The site on this target, an ATP/GTP-binding protein from Micrococcales, presents a mixed chemical problem. Its strands offer backbone groups that need hydrogen-bond partners, next to hydrophobic side chains and loops that mix prolines with polar and charged residues. A binder has to cover the nonpolar surface without stranding the polar groups. Here a 72-residue minibinder is varied by script, each variant being made from the template, the best design up to that point. All structures and binding effects described come from computation, and none is a laboratory measurement.

Target sequence: MNLRMGEIGSTPPTTATKPAAMGVIGLPMWLWVANRAENTTGPITRTAADGGLSVSATGTLDRITWTVTEADTGVARATVTCRGENAAGTPYDGRDNASPSPTCGIPADLNLYAGRFTLTATAYWTVEWQGAGQSGTINVPPQTNRVPVTIGELQVLLSH

Starting binder: MEVNKVKSIDFDDDDDDDDDDSNWVKVKLENGETFYFWAPPSLKKKIKEIVKQGRKLYLEMDGETPKLFAKD

Co-folded model of the target and the binder:
């Protein structure tokens, strides 16, 4: 198993997906796994067999913890954990961008200030195995991915 | 800080095309740079208002506090 944190999907989009992109303060963030696969969203099962004995192991994505930190200082501005069936989030679907994610996001009322941020996603996997009359769990270190996000305060000056 | 003349502004709701990832305000400058703002509806409305004035538009990029304005 090559269990990992998948590719980060978000609104506002990252500069990795849309260069020179800037979010604007006051909008909710949608958070999701962009590359859904057995080793990014699960579940994944692998079986090893030898000599009439077999052992199966199943990895399940338990949760993803998302943190928004200031790029220059490392100060955390928001943290959210998305769990279980909501862990992988929902890709943004083109609805009004003031709408919060139905499954995984940062609400607009957390009111991130303008700045350059690092969006960090940490995936926690549960791995259970069974076979040969035994069962157990396998320790999987948390899996992390990061992308930059810029949020600005765009001002529109209506003049006469 | 740099103040640059705007060549065009495009909105994601100008077309009935099913391009949901274009939920943006796209600002193209005369100097060739393009900026994408993920803007709330109220701000998009203000941008549409200033565009309708038909005046010369400018974008001042000041870190994370850019300003869009008209100037003659």
């Amino acid at each position: 198993m090559n269990l990992r944190m998948g590719e980060i999907g978000s609104t506002p989009p990252t500069t990795a997906t849309k260069p020179a992109a800037m979010g604007v303060i006051g909008l909710p963030m949608w958070l999701w796994v962009a590359n859904r696969a057995e080793n990014t969203t699960g579940p994944i099962t692998r079986t090893a067999a030898d000599g009439g004995l077999s052992v199966s192991a199943t990895g399940t994505l338990d949760r993803i913890t998302w943190t928004v930190t200031e790029a220059d200082t490392g100060v955390a501005r928001a943290t959210v954990t998305c769990r279980g069936e909501n862990a992988a989030g929902t890709p943004y679907d083109g609805r009004d961008n003031a709408s919060p994610s139905p499954t995984c996001g940062i609400p607009a009322d957390l009111n991130l200030y303008a700045g350059r941020f690092t969006l960090t996603a940490t995936a926690y996997w549960t791995v259970e195995w069974q076979g040969a009359g035994q069962s157990g769990t396998i320790n999987v270190p948390p899996q992390t991915n990061r992308v930059p996000v810029t949020i600005g305060e765009l001002q529109v000056l209506l003049s006469h | 800080m740099e103040v640059n003349k705007v060549k065009s502004i495009d909105f994601d709701d100008d077309d009935d095309d099913d391009d949901d990832d274009s939920n943006w305000v796209k600002v193209k400058l005369e100097n060739g740079e393009t900026f994408y703002f993920w803007a709330p509806p109220s701000l998009k409305k203000k941008i549409k208002e200033i565009v309708k004035q038909g005046r010369k538009l400018y974008l001042e990029m000041d870190g994370e506090t850019p300003k869009l304005f008209a100037k003659d």

At the start, binder Y36 and W38 pair through their backbones with the target stretch from A20 to V24. Binder E64, P66 and L68 do the same with target E153, Q155 and L157. The binder's first helix lays L43, K46, I47 and I50 against target V156 and its neighbours.

## Variant 1: K67R

The thing to know about K67R is that it leaves the predicted interaction with the target about where it was. Binder K67, in strand 6, rests against target Q155. Arginine keeps that contact, adds a hydrogen bond to Q155 and reaches target L157. The new bond may merely replace bonds to water, and the template keeps lysine.

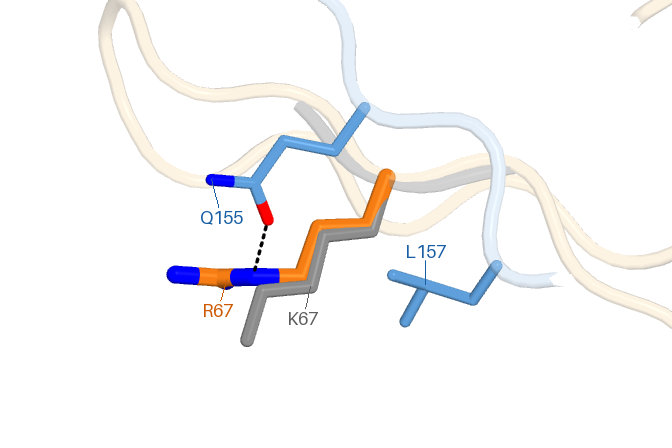
K67R beside target Q155 and L157, with the old side chain in gray, the new one in orange and the target's residues in blue. Here and below, any dashes link polar atoms that lie close in one sampled model; the description keeps to bonds found in a majority of the models.

## Variant 2: F35Y

With F35Y, predicted affinity holds. Either ring at this position in binder strand 4 only grazes target A20, so the added hydroxyl has little to work with. Elsewhere, the backbone of binder A70 gains a hydrogen bond to target S159, while binder N23 loses one to the backbone of target R95. F35 stays.

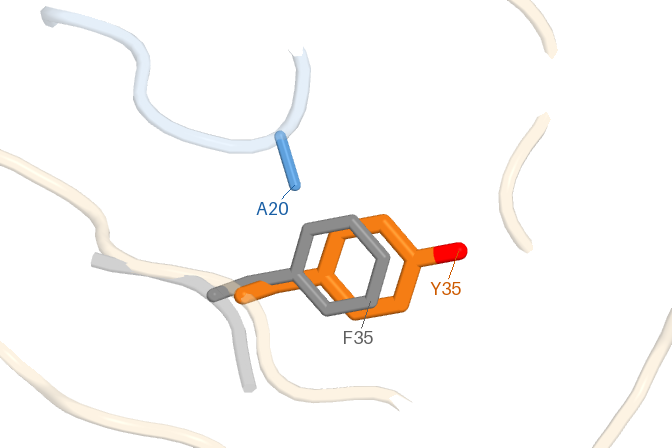
F35Y and the nearby target residue A20.

## Variant 3: D21A

D21A and the template come out equivalent in computed binding. Binder D21, in an acidic loop, makes only glancing contact with target K18, and alanine is just as loosely associated with target Y92 and G94. The carboxylate appears to contribute little in this template, and the replacement is not kept.

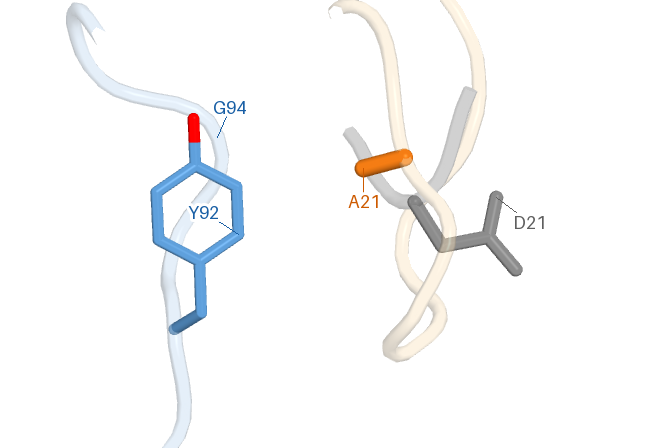
D21A with target Y92 and G94.

## Variant 4: P66Y and F69Y

For P66Y together with F69Y, the modelled consequence is a gain in binding. Both sit in binder strand 6. Like the proline, Y66 lies against target M22 and L154 and pairs with the backbone of Q155, but it also forms a backbone hydrogen bond with E153. Proline has no amide hydrogen to donate, so replacing it plausibly completes the strand pairing. Binder Y69 covers target L157 much as phenylalanine does.

Elsewhere, binder N23 trades its bond to target R95 for one to N97, and binder Y36 settles against target A20. Binder W38 and L43 lose touch with target L27 and V156, respectively. The gain cannot be assigned to either replacement alone, and both enter the template.

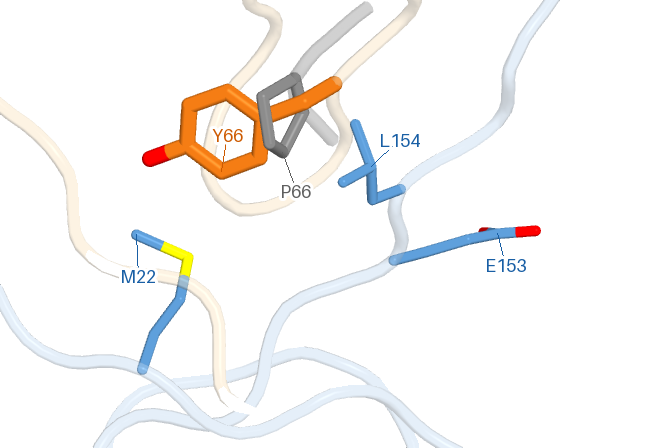
P66Y with target M22, E153 and L154.

## Variant 5: W38H

Against the target, the W38H variant is predicted to perform worse than the template. Binder W38, in the loop after strand 4, spreads across target T11, P12, P13, Y92 and N97. Histidine retains Y92, N97 and the backbone pairing with target M22, but no longer reaches T11 or the prolines. Binder N23 and W24 also lose contact with target N97 and K18, respectively. A more polar ring probably suits this proline-lined patch poorly, and W38 stays.

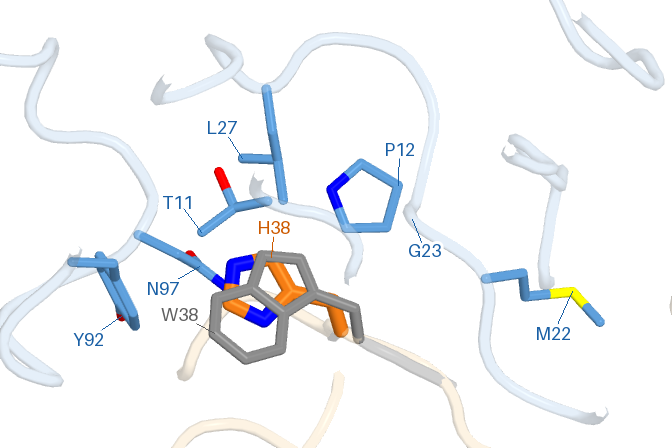
W38H among target T11, P12, M22, L27, Y92 and N97.

## Variant 6: F37L

Benchmarked against the template, the F37L variant ranks equally for predicted binding. Binder F37, in strand 4, bridges target M22 and L154. The smaller leucine reaches only M22, but binder I47 now meets L154, which may make up the difference. The template retains phenylalanine.

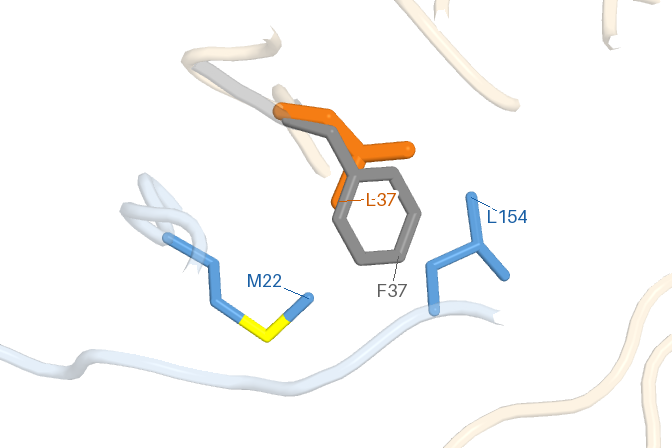
F37L beside target M22 and L154.

## Variant 7: E64Q

The main point about E64Q is that it leaves the modelled interaction essentially unchanged. In this template, binder loop residue E64 lies along target A114 and G115, forms a salt bridge with R116 and pairs with the backbone of E153. Glutamine keeps everything except the salt bridge, and binder P41 picks up target D96. The charge pair seems to be worth little on balance. E64Q is not adopted.

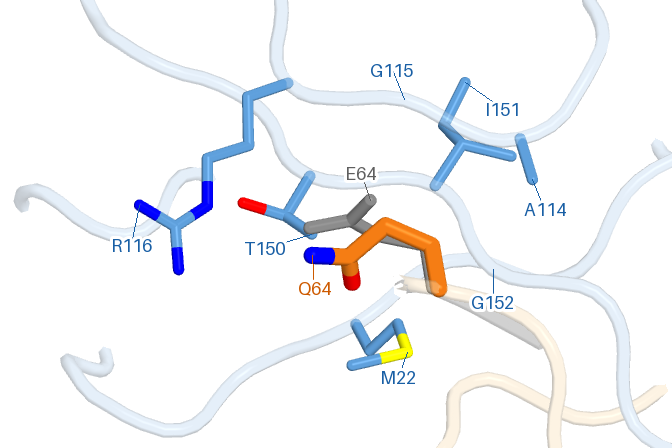
E64Q near target A114, G115, R116 and T150.

## Variant 8: E64F

As a result of E64F, predicted affinity increases. Phenylalanine also gives up the salt bridge while preserving the contacts with target A114, G115 and E153, but its ring lies against target R116 and T150 as well. Binder P41 again meets target D96, and binder N23 loses its bond to target N97. Since removing the charge with glutamine brings no gain, the likely benefit is the broad nonpolar face, which can cover an arginine side chain and a threonine methyl group. F64 joins the template.

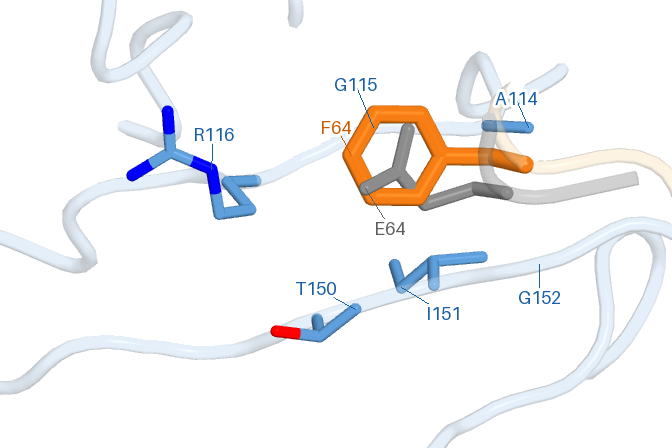
E64F with target A114, G115, R116 and T150.

## Variant 9: L68D

L68D is far weaker than the template in computed binding. Binder L68 sits in strand 6, where its backbone pairs with target Q155 and L157, on either side of the hydrophobic V156. The aspartate variant cannot be placed reliably on the target, so its contacts are unknown. Aspartate is a poor strand former and is costly to shield from water, and either property could disrupt the pairing or the binder's own fold. L68 stays.

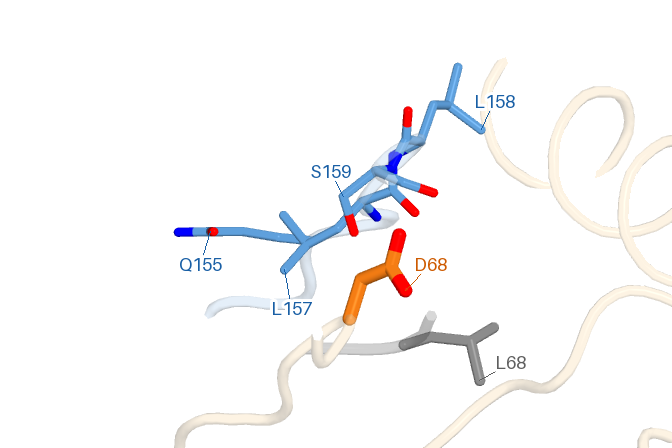
L68D laid onto the earlier design's pose, beside target Q155, L157, L158 and S159.

## Variant 10: W38F

For complex formation, W38F makes no appreciable difference in the model. Phenylalanine keeps the backbone pairing with target M22 but lacks the tryptophan's contacts with T11, P12, P13, Y92 and N97. Binder N23 gains a bond to the backbone of target G94, and binder P40 leaves target V24. Lost contacts therefore do not explain why histidine is penalized and phenylalanine is not. Hydrophobicity may matter more here than reach, although the templates differ between these variants. Tryptophan is retained.

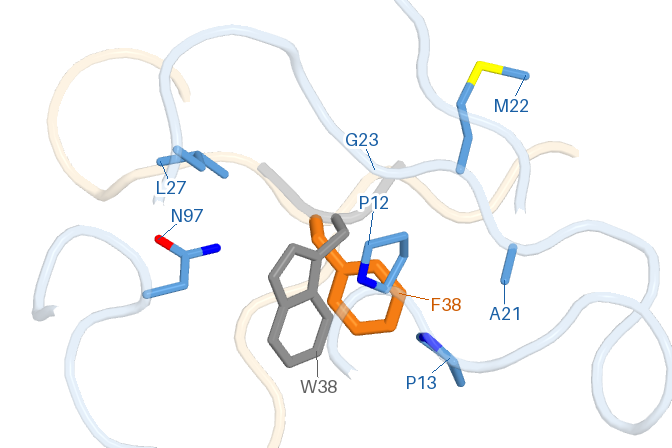
W38F among target P12, P13, M22, L27 and N97.

## Variant 11: Y66A and A70V

The variant carrying Y66A and A70V is expected to bind less well than the template. In binder strand 6, A66 preserves the backbone bonds with target E153 and Q155 but uncovers M22 and L154. Binder A70 has no lasting target contact, whereas V70 makes backbone hydrogen bonds to target L157 and S159.

Elsewhere, binder N23, W38 and L43 gain contacts with target R95, V24 and V156, respectively, while binder I50 loses V156. Added hydrogen bonds may fail to repay the loss of hydrophobic cover at position 66, though the replacements are not tested separately. Neither is kept.

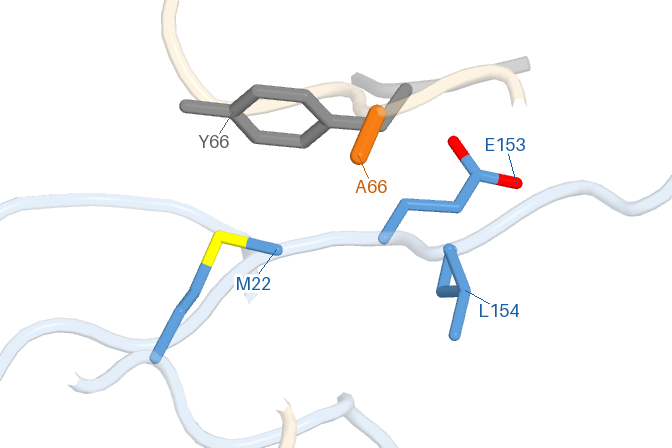
Y66A with target M22, E153 and L154.

## Variant 12: W24Q

Compared with the template, the W24Q variant ranks higher for predicted binding. Binder loop residue W24 leans on target P13, K18 and A21. Glutamine contacts only K18, but adds a hydrogen bond to it. Binder D21 now forms a salt bridge with the same lysine, binder F35 meets target M22, and binder L43 regains target V156, while binder P40 loses target V24. A slim polar side chain may suit the lysine better than a bulky indole and leave its neighbours room to settle. Q24 is carried forward.

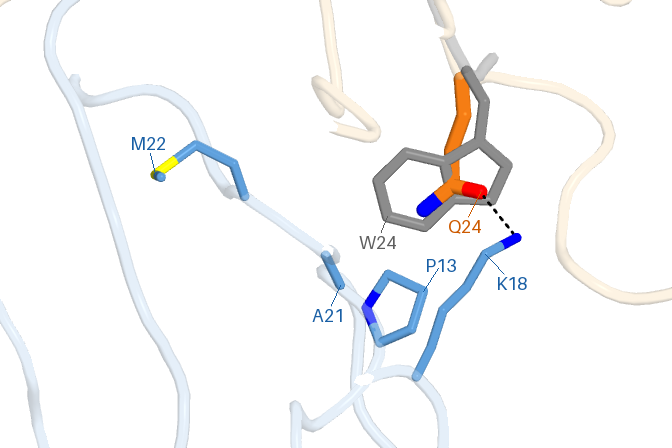
W24Q with target P13, K18, A21 and M22.

## Variant 13: D14N

What matters about D14N is that the predicted interaction stays much the same. Position 14 lies in the binder's acidic loop, and neither aspartate nor asparagine makes a persistent contact with the target. Removing a charge away from the interface seems to matter little, and D14 stays.

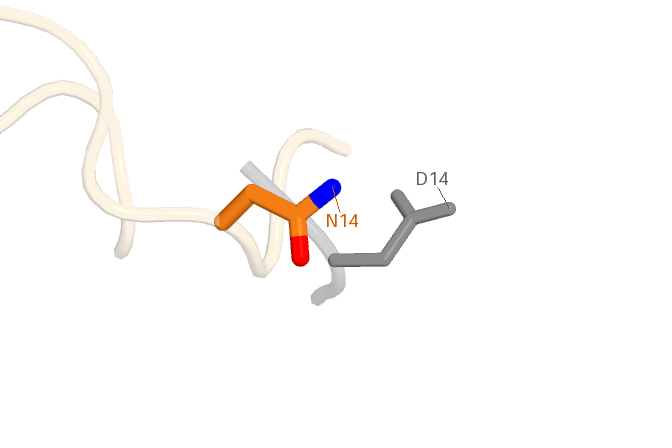
D14N, with no target residue close enough to be drawn.

## Variant 14: I50L

Following I50L, computed affinity holds steady. Binder I50, in helix 1, touches target V156 and L158, whereas leucine touches only L158. Binder Y66 and L68 also slip away from target L154 and V156, respectively. The contacts do not explain why these losses are tolerated, though the position remains hydrophobic. The template keeps isoleucine.

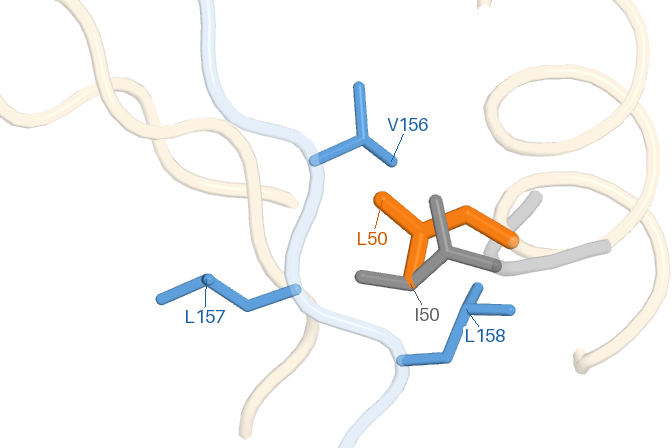
I50L beside target V156, L157 and L158.

## Variant 15: D14N and L43I

Set against the template, D14N with L43I is equivalent in predicted binding. Binder N14 again stays clear of the target. In binder helix 1, L43 spans target L154 and V156, while isoleucine keeps only L154. As with I50L, binder Y66 loses target L154 and binder L68 loses target V156. This hydrophobic surface seems to accept small changes in side-chain shape. Neither replacement is adopted.

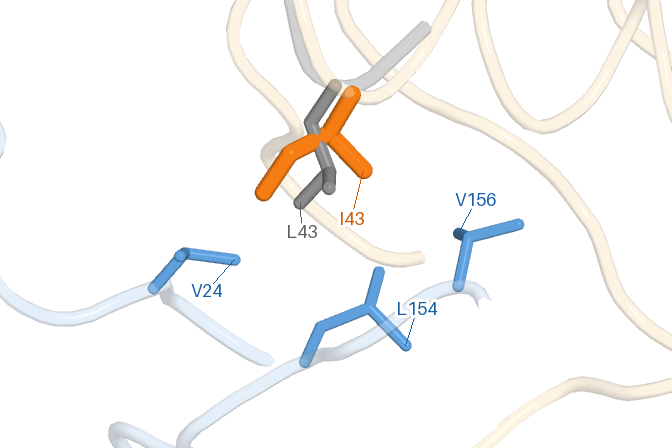
L43I near target V24, L154 and V156.

## Variant 16: T34V

T34V has no clear consequence for the modelled strength of the complex. Threonine and valine at this position in binder strand 4 both just brush target A20. Exchanging a hydroxyl for a methyl group probably covers too little target surface to matter, and T34 stays.

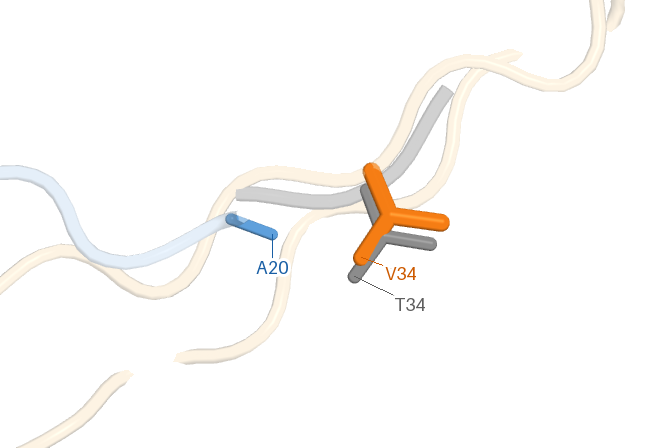
T34V and the nearby target residue A20.

## Variant 17: D21E

Against the target, the D21E variant is predicted to perform on par with the template. Binder D21 now has a salt bridge with target K18. Glutamate preserves it and lays its longer chain against the lysine. Either acid evidently reaches this flexible partner, and the template keeps aspartate.

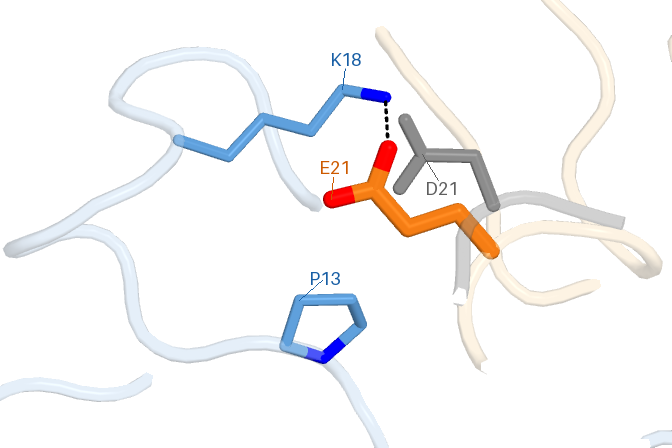
D21E with target P13 and K18.

## Variant 18: D19P and K52A

Measured against the template in the model, the variant with D19P and K52A ranks equally for binding. Binder position 19 is in the acidic loop and position 52 is in helix 1, and neither engages the target before or after replacement. Restricting the loop and trimming the lysine bring no apparent benefit together, so neither is kept.

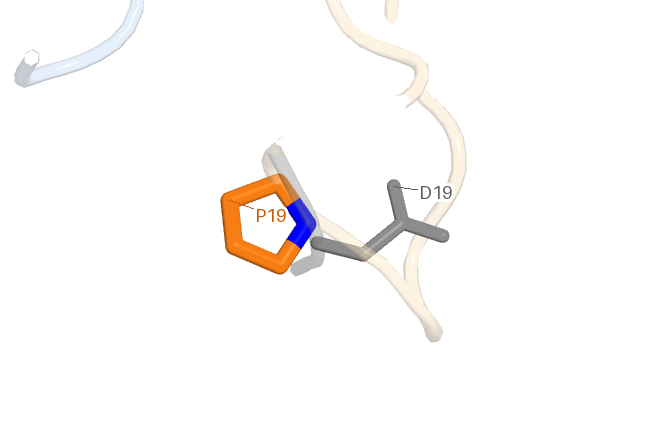
D19P, with no target residue close enough to be drawn.

## Variant 19: D16P and K67R

The thing to know about D16P with K67R is that the pair leaves predicted binding about the same. Binder loop position 16 stays off the target with either residue. Binder K67 already touches target Q155 and L157 in this template, and arginine again adds a hydrogen bond to Q155. The salt bridge between binder D21 and target K18 disappears. These changes may offset each other or may both be minor, and the template is unchanged.

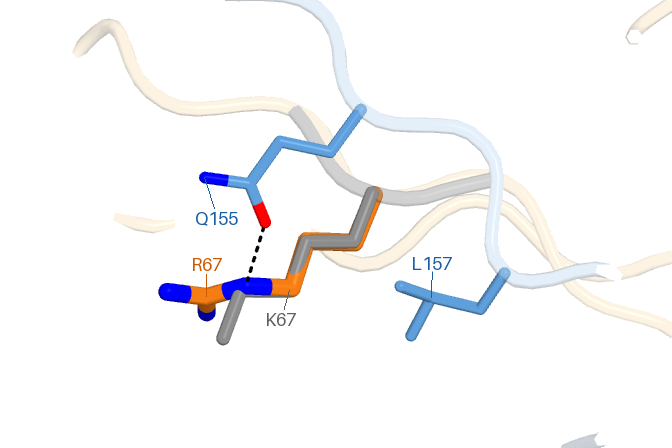
K67R beside target Q155 and L157.

## The resulting design

The best design overall is variant 12, which carries W24Q, E64F, P66Y and F69Y. It is predicted to bind far better than the starting binder, and its interface is modelled with confidence.

Final binder: MEVNKVKSIDFDDDDDDDDDDSNQVKVKLENGETFYFWAPPSLKKKIKEIVKQGRKLYLEMDGFTYKLYAKD

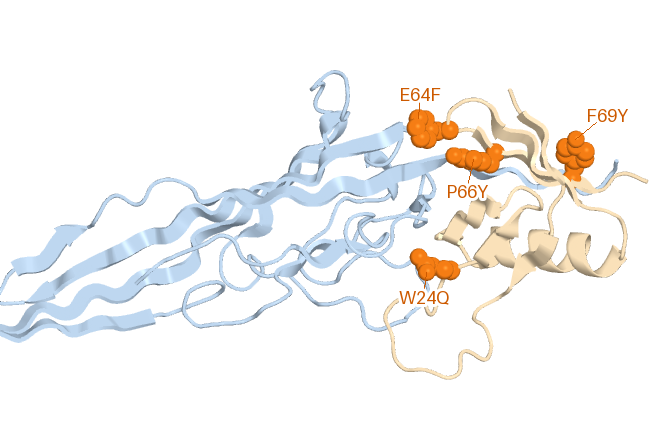
The whole final complex, with the target in pale blue, the binder in pale orange and the side chains that differ from the start as orange spheres.

## What the target wants

The predictions favor backbone pairing along both target segments, with hydrophobic side chains covering the surface between them. Binder Y36 and W38 pair with target A20 and M22, while binder F64, Y66 and L68 pair with target E153, Q155 and L157. Position 64 does best with an aromatic face against target R116 and T150. Position 66 appears to want both a free backbone amide and enough bulk to cover target M22 and L154, although that evidence comes from paired replacements.

Binder positions 37, 43 and 50 cover target M22, L154, V156 and L158, and each tolerates the alternative hydrophobic residue tried. Position 38 accepts tryptophan or phenylalanine. Near target K18, the predictions prefer a slim hydrogen-bonding glutamine to tryptophan at binder position 24, with either acid acceptable at 21.

The predictions argue most strongly against aspartate at binder position 68, and also against histidine at 38 and the combination of Y66A with A70V. They show no benefit from the replacements tried at noncontacting or peripheral positions, and an extra hydrogen bond, such as the one from binder R67, is not enough in itself to improve a design.